Scientist: How does an antibody grip a surface crowded with arginines and lysines, with only a few hydrophobic side chains among them? That is the problem posed by this site on the large ribosomal subunit protein uL18 from Candidatus Daviesbacteria.

The target sequence is: MKIRKRIVGTEKSPRLSVFRSSKHIYAQIIDDSQGKTLVSVSDLTISGKKTEKAYAVGKKLAEKAVKKKITEVIFDRGGFLYHGRITELAKGAREGGLKF

The starting antibody Fv, numbered sequentially along each chain, is: VH: EVQLVESGGGLVQPKGSLKLSCAASGFTFSSYYMNWVRQAPGKGLEWVARIDDKAYNYATYYADSVKDRFTISRDDSQSMLYLQMNNLKTEDTAMYYCVRLNVGSVPNPDPPPFDYWGQGTLVTVSA VL: DIQMTQSTSSLSASLGDRVTISCRASQDIDDDLNWYQQKPDGTVKVLIYYTDKLHSGVPSRFSGSGSGTDYSLTISNLEQEDIATYFCQQIFKTPYTFGGGTKLEIK

In silico complex, binder last:
């Protein structure tokens, strides 16, 4: 069971939260001060290898965030080890314009 | 140098209790997840428990075989990992290893995860 | 829980041989598979992490491969010091289960 951690976002630097299963990866940007999801993206409609899809999810999330004037985030690996698809998502998010 | 030194093993009767310790040195203990892994005599390795770092509120995870009987804990100020074992059974007889888990971070991706193991402490549960 | 199966529990080979040890997961573990060597004295060391990454100081005759549910450890040019028991472990999700081990002996 995942419990909300000490990694907390704000309105100015919201939290980029990641979740993955064996088949899919999901990401959202959360304003923890309001308990509100600002942007979300999944790989459910993206084709390709899992790592390529993870990169695409990160990039798409970032592009949507930038359109909403969100450029700085706090990256939350969601209790997952920082490797593989998690790091590919982070690469895509940075290329899409997010700073962290 | 990284060192993990387990202690507190010994002979205990079924339904008894025992507390294991692991003293860590040579690294920033508070930055790592910590685990217990055990090996029954002549058998394979079995993961027992994990405890996260402070950033993840020291969340704990257990193998089903020990859930509700064992409690993993840590003291970051003393660089100590613990395993409280209650209601012990003969099948808990094993060498218990302290193992650190490198979870990686944004500036340091893809580290080897279970990179250092202690030498173990033997727990024998016998009537 | 994810079950990890090493179908060969004991393996005999000659010095210089190429040896392959198999490991199968009960579900896709997304390459989150490590290999460990346990020497006869009980010492455990990581050889390969995340399927195919060689840990620092491990000889290049060790290699890992696989994906999805099927993984392998290969030892080329087998040496006397490679006498050990080899375990796979998934770290995709807790509980971080191990395979049953494969004991390697020299003929």
């Amino acid at each position: 069971m995942k419990i909300r951690k000490r990694i907390v976002g704000t309105e100015k630097s919201p939290r980029l939260s990641v979740f993955r299963s064996s088949k899919h990866i999901y990401a959202q940007i959360i304003d923890d001060s309001q308990g509100k999801t600002l942007v979300s993206v999944s790989d459910l409609t993206i084709s390709g290898k899992k790592t390529e899809k993870a990169y695409a999810v990160g990039k798409k999330l970032a592009e949507k965030a930038v359109k909403k004037k969100i450029t700085e985030v706090i990256f939350d690996r969601g209790g997952f080890l920082y490797h593989g698809r998690i790091t590919e998502l982070a690469k895509g998010a940075r290329e899409g314009g997010l700073k962290f | 140098e990284v060192q993990l030194v387990e202690s507190g093993g010994g002979l205990v009767q079924p339904k008894g209790s025992l507390k294991l310790s692991c003293a860590a040195s040579g690294f920033t203990f508070s930055s790592y997840y910590m685990n217990w892994v055990r090996q029954a005599p002549g058998k394979g390795l079995e993961w027992v428990a994990r405890i996260d770092d402070k950033a993840y509120n020291y969340a704990t995870y257990y193998a089903d075989s020990v859930k509700d009987r064992f409690t993993i804990s840590r003291d970051d100020s003393q660089s100590m990992l613990y395993l409280q074992m209650n209601n012990l059974k003969t099948e808990d007889t094993a060498m218990y290893y302290c193992v650190r888990l490198n979870v990686g971070s944004v500036p340091n991706p893809d580290p080897p995860p279970f990179d250092y193991w202690g030498q173990g402490t033997l727990v024998t549960v016998s009537a | 829980d994810i079950q990890m199966t090493q179908s060969t529990s004991s393996l005999s080979a000659s010095l210089g041989d190429r040896v392959t040890i198999s490991c199968r997961a009960s579900q896709d573990i997304d390459d989150d598979l490590n290999w460990y060597q346990q020497k006869p004295d009980g010492t455990v060391k990581v050889l390969i992490y995340y399927t195919d990454k060689l840990h620092s100081g491990v000889p290049s005759r060790f290699s890992g491969s696989g994906s999805g549910t099927d993984y392998s450890l290969t030892i080329s040019n087998l040496e006397q010091e490679d006498i050990a028991t080899y375990f796979c472990q998934q770290i995709f999700k807790t509980p971080y289960t191990f395979g049953g081990g494969t004991k390697l002996e020299i003929k």

Colleague: The structures and binding changes all come from a model, with nothing measured at the bench. Initially, light-chain D28, D30 and D32 pair with the target's basic residues. Heavy-chain CDR-H3 hydrogen-bonds to the backbone of target Y82 and reaches F75 and F100, while CDR-H2 lies by target R6, I7 and R77.

Scientist: With that as the baseline, what does heavy-chain G104T do?

Colleague: Computed binding drops sharply. The glycine only grazes target R77 and Y82, yet the mutant has no reliable docked structure. Threonine's branched side chain may crowd the loop or restrict a bend that glycine allows.

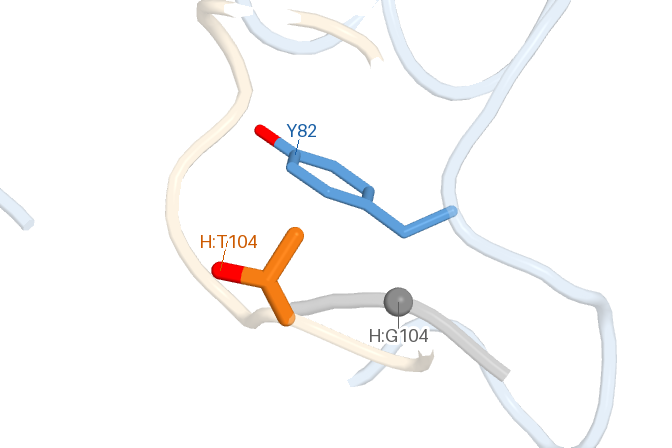
Heavy-chain G104T beside target Y82, with the old side chain gray, the new one orange and target residues blue. Dashes in these pictures mark polar contacts in a single prediction; the description keeps to bonds found in a majority of the models.

Scientist: What about heavy-chain Y33L/Y56T/P109Y with light-chain F92E?

Colleague: The calculation strongly disfavors it and cannot place it with confidence. In the baseline, heavy-chain Y33 hydrogen-bonds to target R77, Y56 lies against I7, R77 and G79, and P109 meets Y82. Light-chain F92 covers target R20 through S22. Losing several rings may cost packing, but no mutation can be singled out.

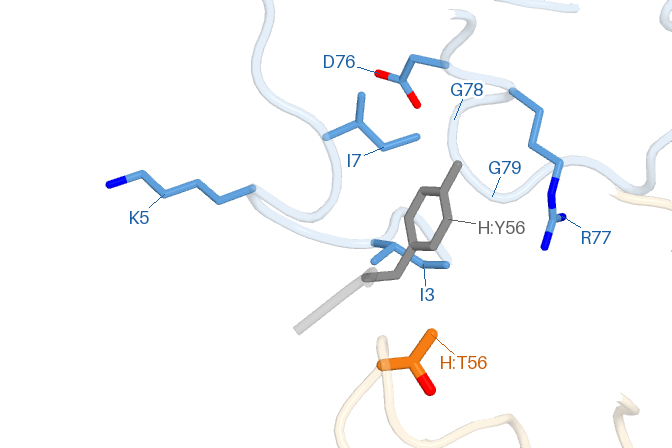
Heavy-chain Y56T with target I7, D76, R77 and their neighbors.

Scientist: And heavy-chain V103A/V106I?

Colleague: That pair is expected to enhance affinity, and it becomes the baseline. A103 gives up valine's packing against target R77 and L81 but keeps its backbone hydrogen bond with Y82. I106 meets the same target F75, Y82 and F100, perhaps filling that hydrophobic patch better. Heavy-chain D110 also gains a hydrogen bond to the backbone of target G84. Either mutation could be responsible.

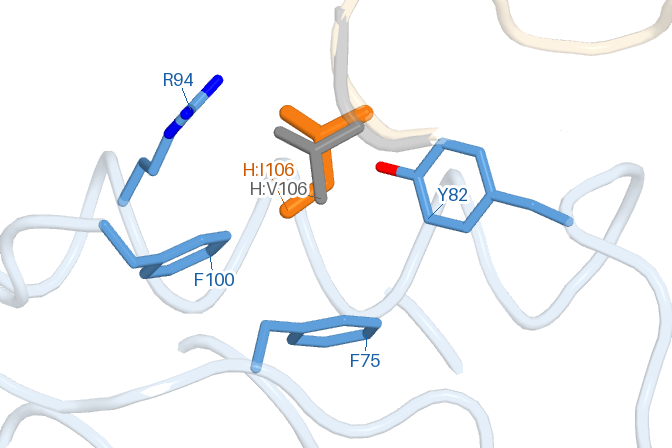
Heavy-chain V106I among target F75, Y82, R94 and F100.

Scientist: How does heavy-chain A55Q/N57K/A103G/I106V fare?

Colleague: Computed binding goes far down, with no dependable structure to inspect. Positions 55 and 57 skirt the target's basic N-terminal stretch, where lysine could be repelled. Glycine at 103 might loosen the backbone that pairs with target Y82, and valine at 106 trims a hydrophobic contact. These possibilities cannot be separated.

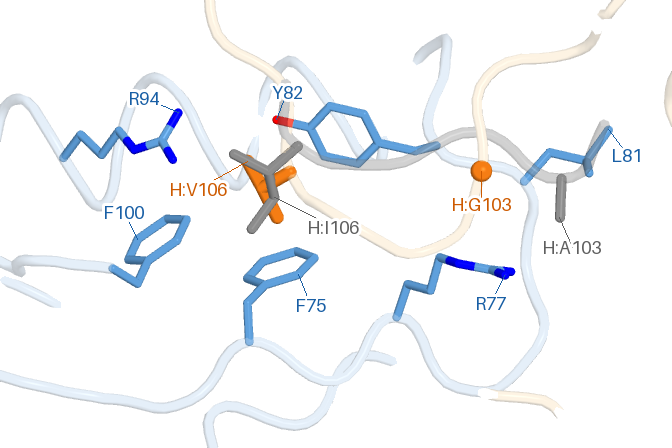
Heavy-chain I106V and A103G near target F75, L81, Y82 and F100.

Scientist: What happens with light-chain D28N/D30E?

Colleague: A large loss of affinity is expected, and the docking becomes uncertain. Both aspartates form salt bridges with target K50, and D30 also reaches R85. Asparagine removes a charge while glutamate moves one farther out, so either could upset the network.

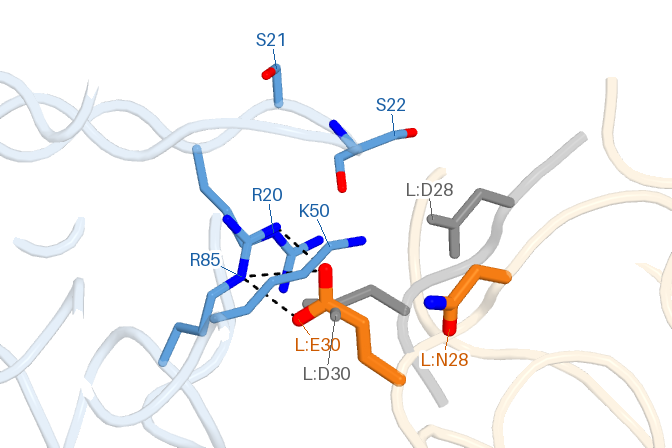
Light-chain D30E and D28N near target S22, K50 and R85.

Scientist: And heavy-chain G104M?

Colleague: It is heavily disfavored by the calculation, which finds no convincing placement. Methionine is flexible and unbranched, so threonine's branching alone cannot explain the trouble beside target Y82.

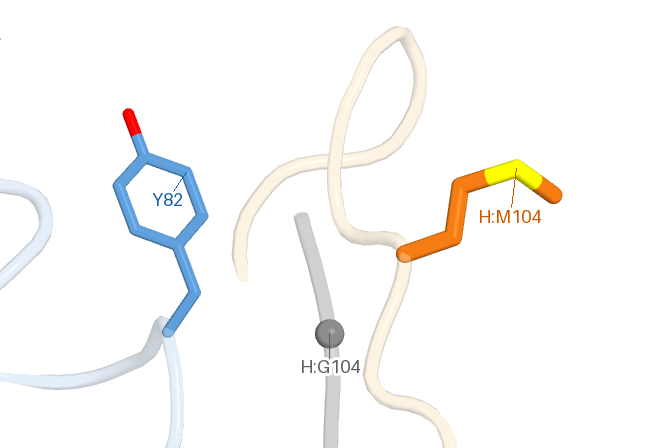
Heavy-chain G104M next to target Y82.

Scientist: What of heavy-chain A55I/Y56F/G104F/P109M?

Colleague: Computed binding falls steeply, leaving no trustworthy complex. Phenylalanine lacks the hydroxyl of Y56, a residue that hydrogen-bonds to target D76. Isoleucine adds bulk near target I7, and methionine replaces a proline resting on Y82. Losing G104 might be enough by itself, so this says little about the others.

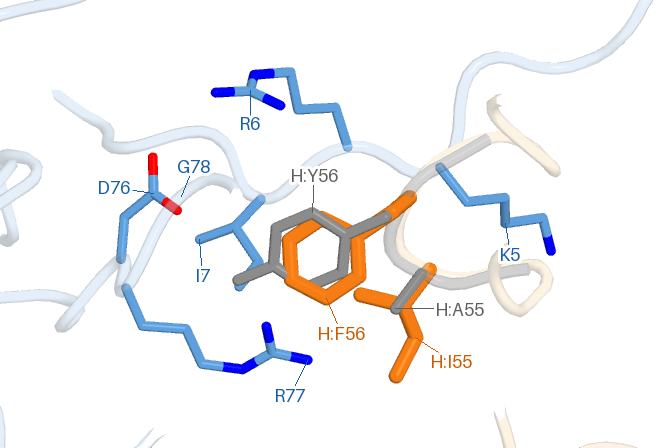
Heavy-chain Y56F and A55I near target I7, D76 and R77, with the mutant laid onto the baseline's pose.

Scientist: How about heavy-chain R50P/I106A?

Colleague: The pair is expected to reduce affinity greatly, and its position on the target is unresolved. Heavy-chain R50 only brushes target G79, but proline could distort the antibody strand that carries it. Alanine at 106 would remove most of the side chain that meets target F75, Y82 and F100. Either could matter.

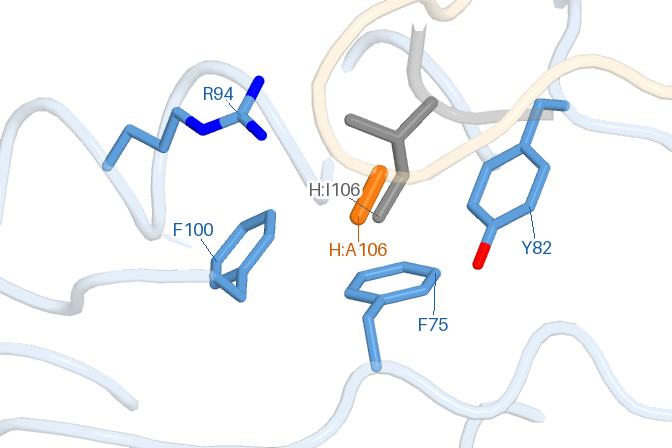
Heavy-chain I106A facing target F75, Y82, R94 and F100.

Scientist: What does heavy-chain A103L do?

Colleague: Computed binding goes down. Leucine keeps the backbone hydrogen bond with target Y82 and adds packing against R77, while heavy-chain Y56 regains contact with target G79. Those gains don't explain the decline. Possibly a small side chain lets the loop settle more comfortably.

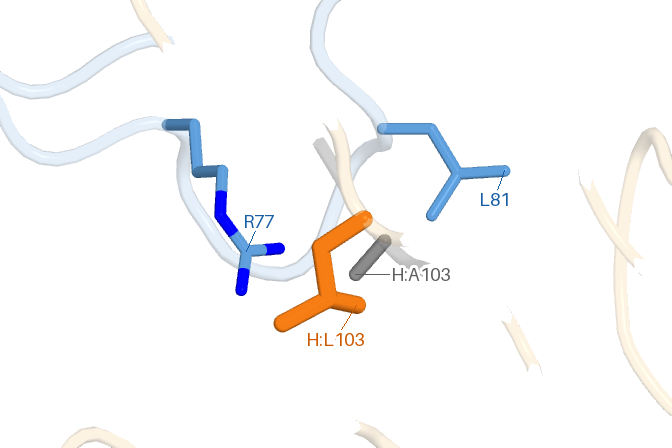
Heavy-chain A103L beside target R77 and L81.

Scientist: And heavy-chain G104N?

Colleague: The calculation disfavors it by a wide margin and yields no firm binding geometry. Polar asparagine fares like threonine and methionine, which suggests that this spot by target Y82 needs glycine's tiny size or backbone freedom.

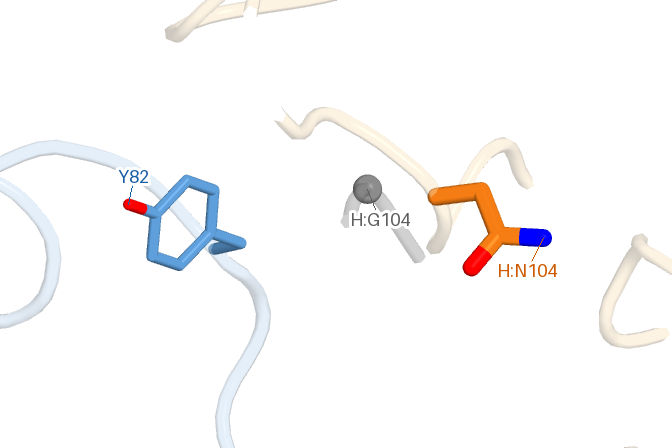
Heavy-chain G104N alongside target Y82.

Scientist: What comes of heavy-chain P111F?

Colleague: Expect much lower affinity, with no settled arrangement of the complex. The proline hardly touches target Y82, so lost contact is an unlikely cause. Its rigid ring may shape CDR-H3, or phenylalanine may be too bulky.

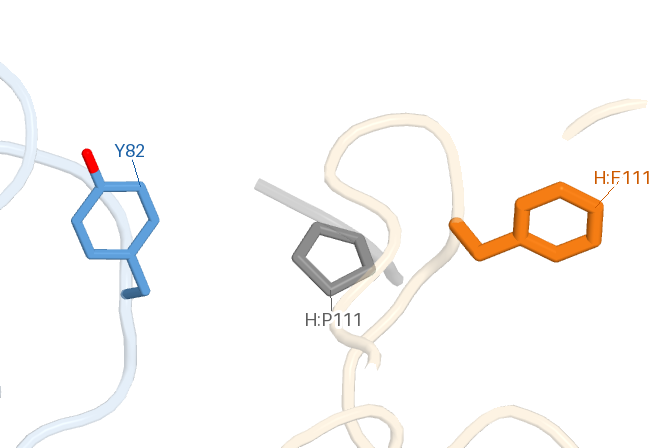
Heavy-chain P111F near target Y82, with the mutant laid onto the baseline's pose.

Scientist: How does heavy-chain A55N/Y56R with light-chain D28L/F92W compare?

Colleague: It is disfavored by the calculation. Heavy-chain N55 stays peripheral, while R56 bonds to the backbone of target G78 but loses tyrosine's contacts with I7, D76 and R77. Light-chain L28 forfeits the salt bridge to target K50, and W92 keeps its packing but loses the backbone hydrogen bond to R20. New heavy-chain hydrogen bonds to target R77 and G79 apparently don't compensate.

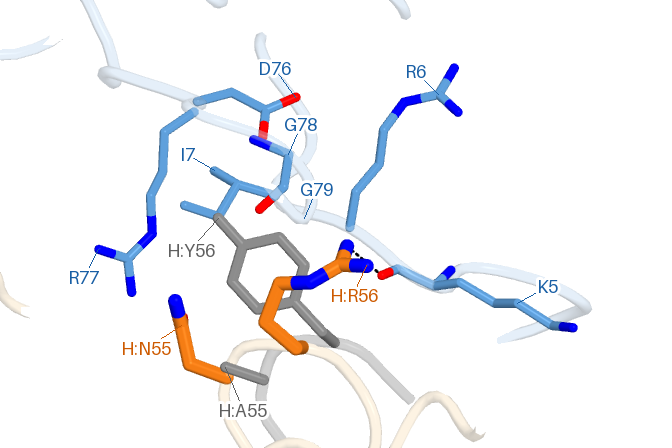
Heavy-chain Y56R and A55N near target I7, D76, R77 and G78.

Scientist: And heavy-chain Y33L alone?

Colleague: Computed binding goes up, making this the baseline. Leucine gives up the hydrogen bond to target R77 and only skims R77 and L81. Meanwhile heavy-chain R50 gains a hydrogen bond to the backbone of target G79, despite nearing the like-charged R77, and heavy-chain D110 gains one to target H83. The smaller residue may let its neighbors seat better. A mutation from a disfavored combination can evidently still be useful.

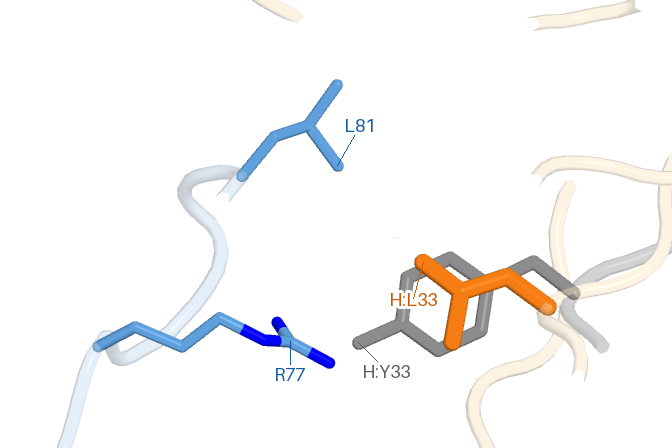
Heavy-chain Y33L beside target R77 and L81.

Scientist: What about heavy-chain K54H/D110Y with light-chain D28Y/D32K?

Colleague: This is expected to reduce affinity severely, and no credible docking emerges. Histidine could ease heavy-chain K54's repulsion with target R6, but the mutant also removes acids that engage target H83, K50 and R20. Light-chain K32 would put a positive charge opposite target R20. Poorer charge matching is a plausible collective cause.

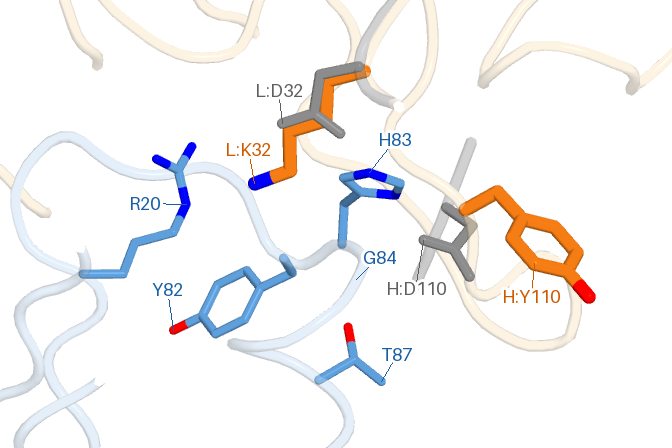
Light-chain D32K and heavy-chain D110Y near target R20, Y82 and H83, with the mutant laid onto the baseline's pose.

Scientist: And heavy-chain N57Y/S105T/P107D with light-chain D28E?

Colleague: The calculation favors it, so all four carry into the baseline. Heavy-chain Y57 trades asparagine's hydrogen bond to the backbone of target R4 for broader packing along K5, R6 and I7. D107 forms a salt bridge with target R94, where proline had no lasting contact, and T105 still only grazes Y82. Light-chain E28 preserves the bridge to target K50. The added packing and charge pair are likely contributors, though neither is isolated.

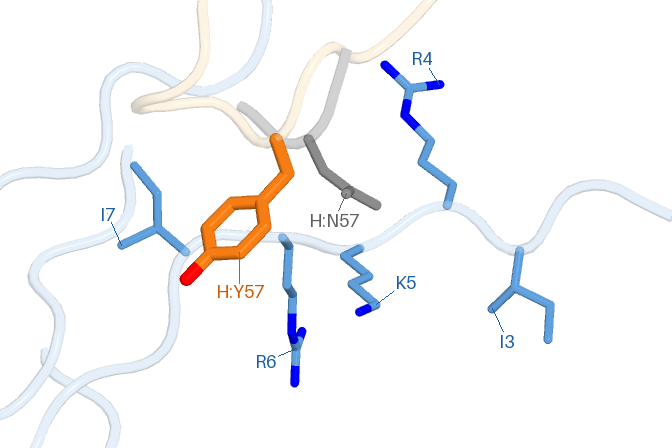
Heavy-chain N57Y along target I3, R4, K5, R6 and I7.

Scientist: What does heavy-chain L33E/Y56D do?

Colleague: Computed binding goes down a long way. Both new acids form salt bridges with target R77, as does heavy-chain D52. However, Y56's packing on target I7, R77 and G78 disappears, along with its hydrogen bonds to R77 and Y82. Clustered acids may repel each other and be costly to strip of water, so salt bridges need not repay a lost aromatic ring.

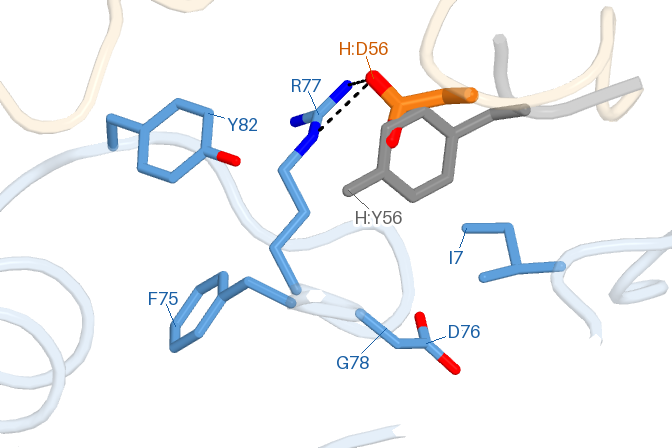
Heavy-chain Y56D among target I7, D76, R77, G78 and Y82.

Scientist: And heavy-chain A55L/Y56L?

Colleague: They are expected to reduce affinity. L55 finds no stable contact. L56 still rests against target R77 but loses I7, G78 and tyrosine's hydrogen bonds. Hydrophobic bulk alone seems insufficient here, although both positions change together.

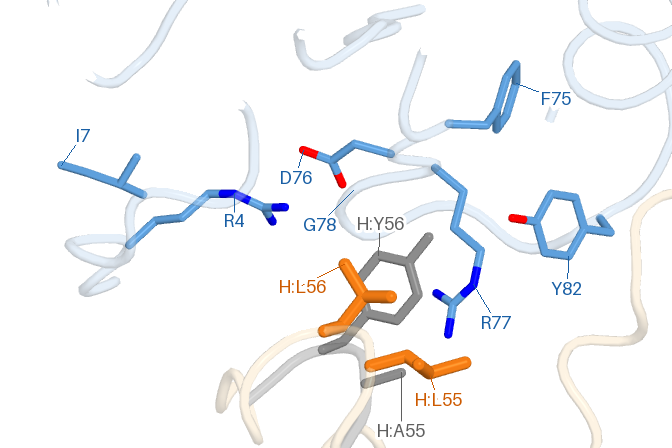
Heavy-chain Y56L and A55L near target I7, R77, G78 and Y82.

Scientist: Which design comes out best overall?

Colleague: The one carrying heavy-chain Y33L/N57Y/V103A/S105T/V106I/P107D and light-chain D28E. Its computed binding is far above that of the start, and its interface is predicted with confidence.

Its sequence is: VH: EVQLVESGGGLVQPKGSLKLSCAASGFTFSSYLMNWVRQAPGKGLEWVARIDDKAYYYATYYADSVKDRFTISRDDSQSMLYLQMNNLKTEDTAMYYCVRLNAGTIDNPDPPPFDYWGQGTLVTVSA VL: DIQMTQSTSSLSASLGDRVTISCRASQEIDDDLNWYQQKPDGTVKVLIYYTDKLHSGVPSRFSGSGSGTDYSLTISNLEQEDIATYFCQQIFKTPYTFGGGTKLEIK

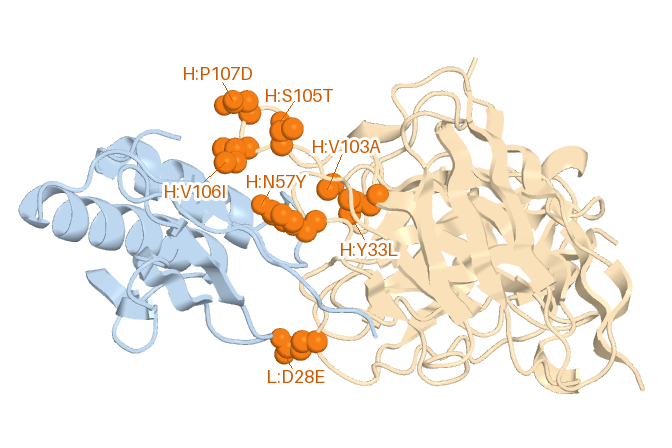
The final complex, with the target pale blue, the binder pale orange and side chains that differ from the start as orange spheres.

Scientist: So what does this target want from a binder?

Colleague: The predictions favor a CDR-H3 that pairs with the backbone of target Y82 through heavy-chain A103 and D110, and sets hydrophobic I106 against target F75, Y82, A90 and F100. They support keeping heavy-chain 103 small, G104 as glycine and P111 as proline, and they prefer leucine to tyrosine at heavy-chain 33.

Around that core, the favored design places acids at light-chain 28, 30 and 32 for target K50, R85 and R20, and at heavy-chain 107 for target R94. Heavy-chain Y56 and Y57 and light-chain F92 supply aromatic packing, though the evidence for these rings and acids comes from combined mutations.

The predictions argue against stripping the light-chain acids, replacing heavy-chain Y56 or crowding acids around target R77. Even on so basic a surface, they favor negative charge only where it preserves packing and loop shape.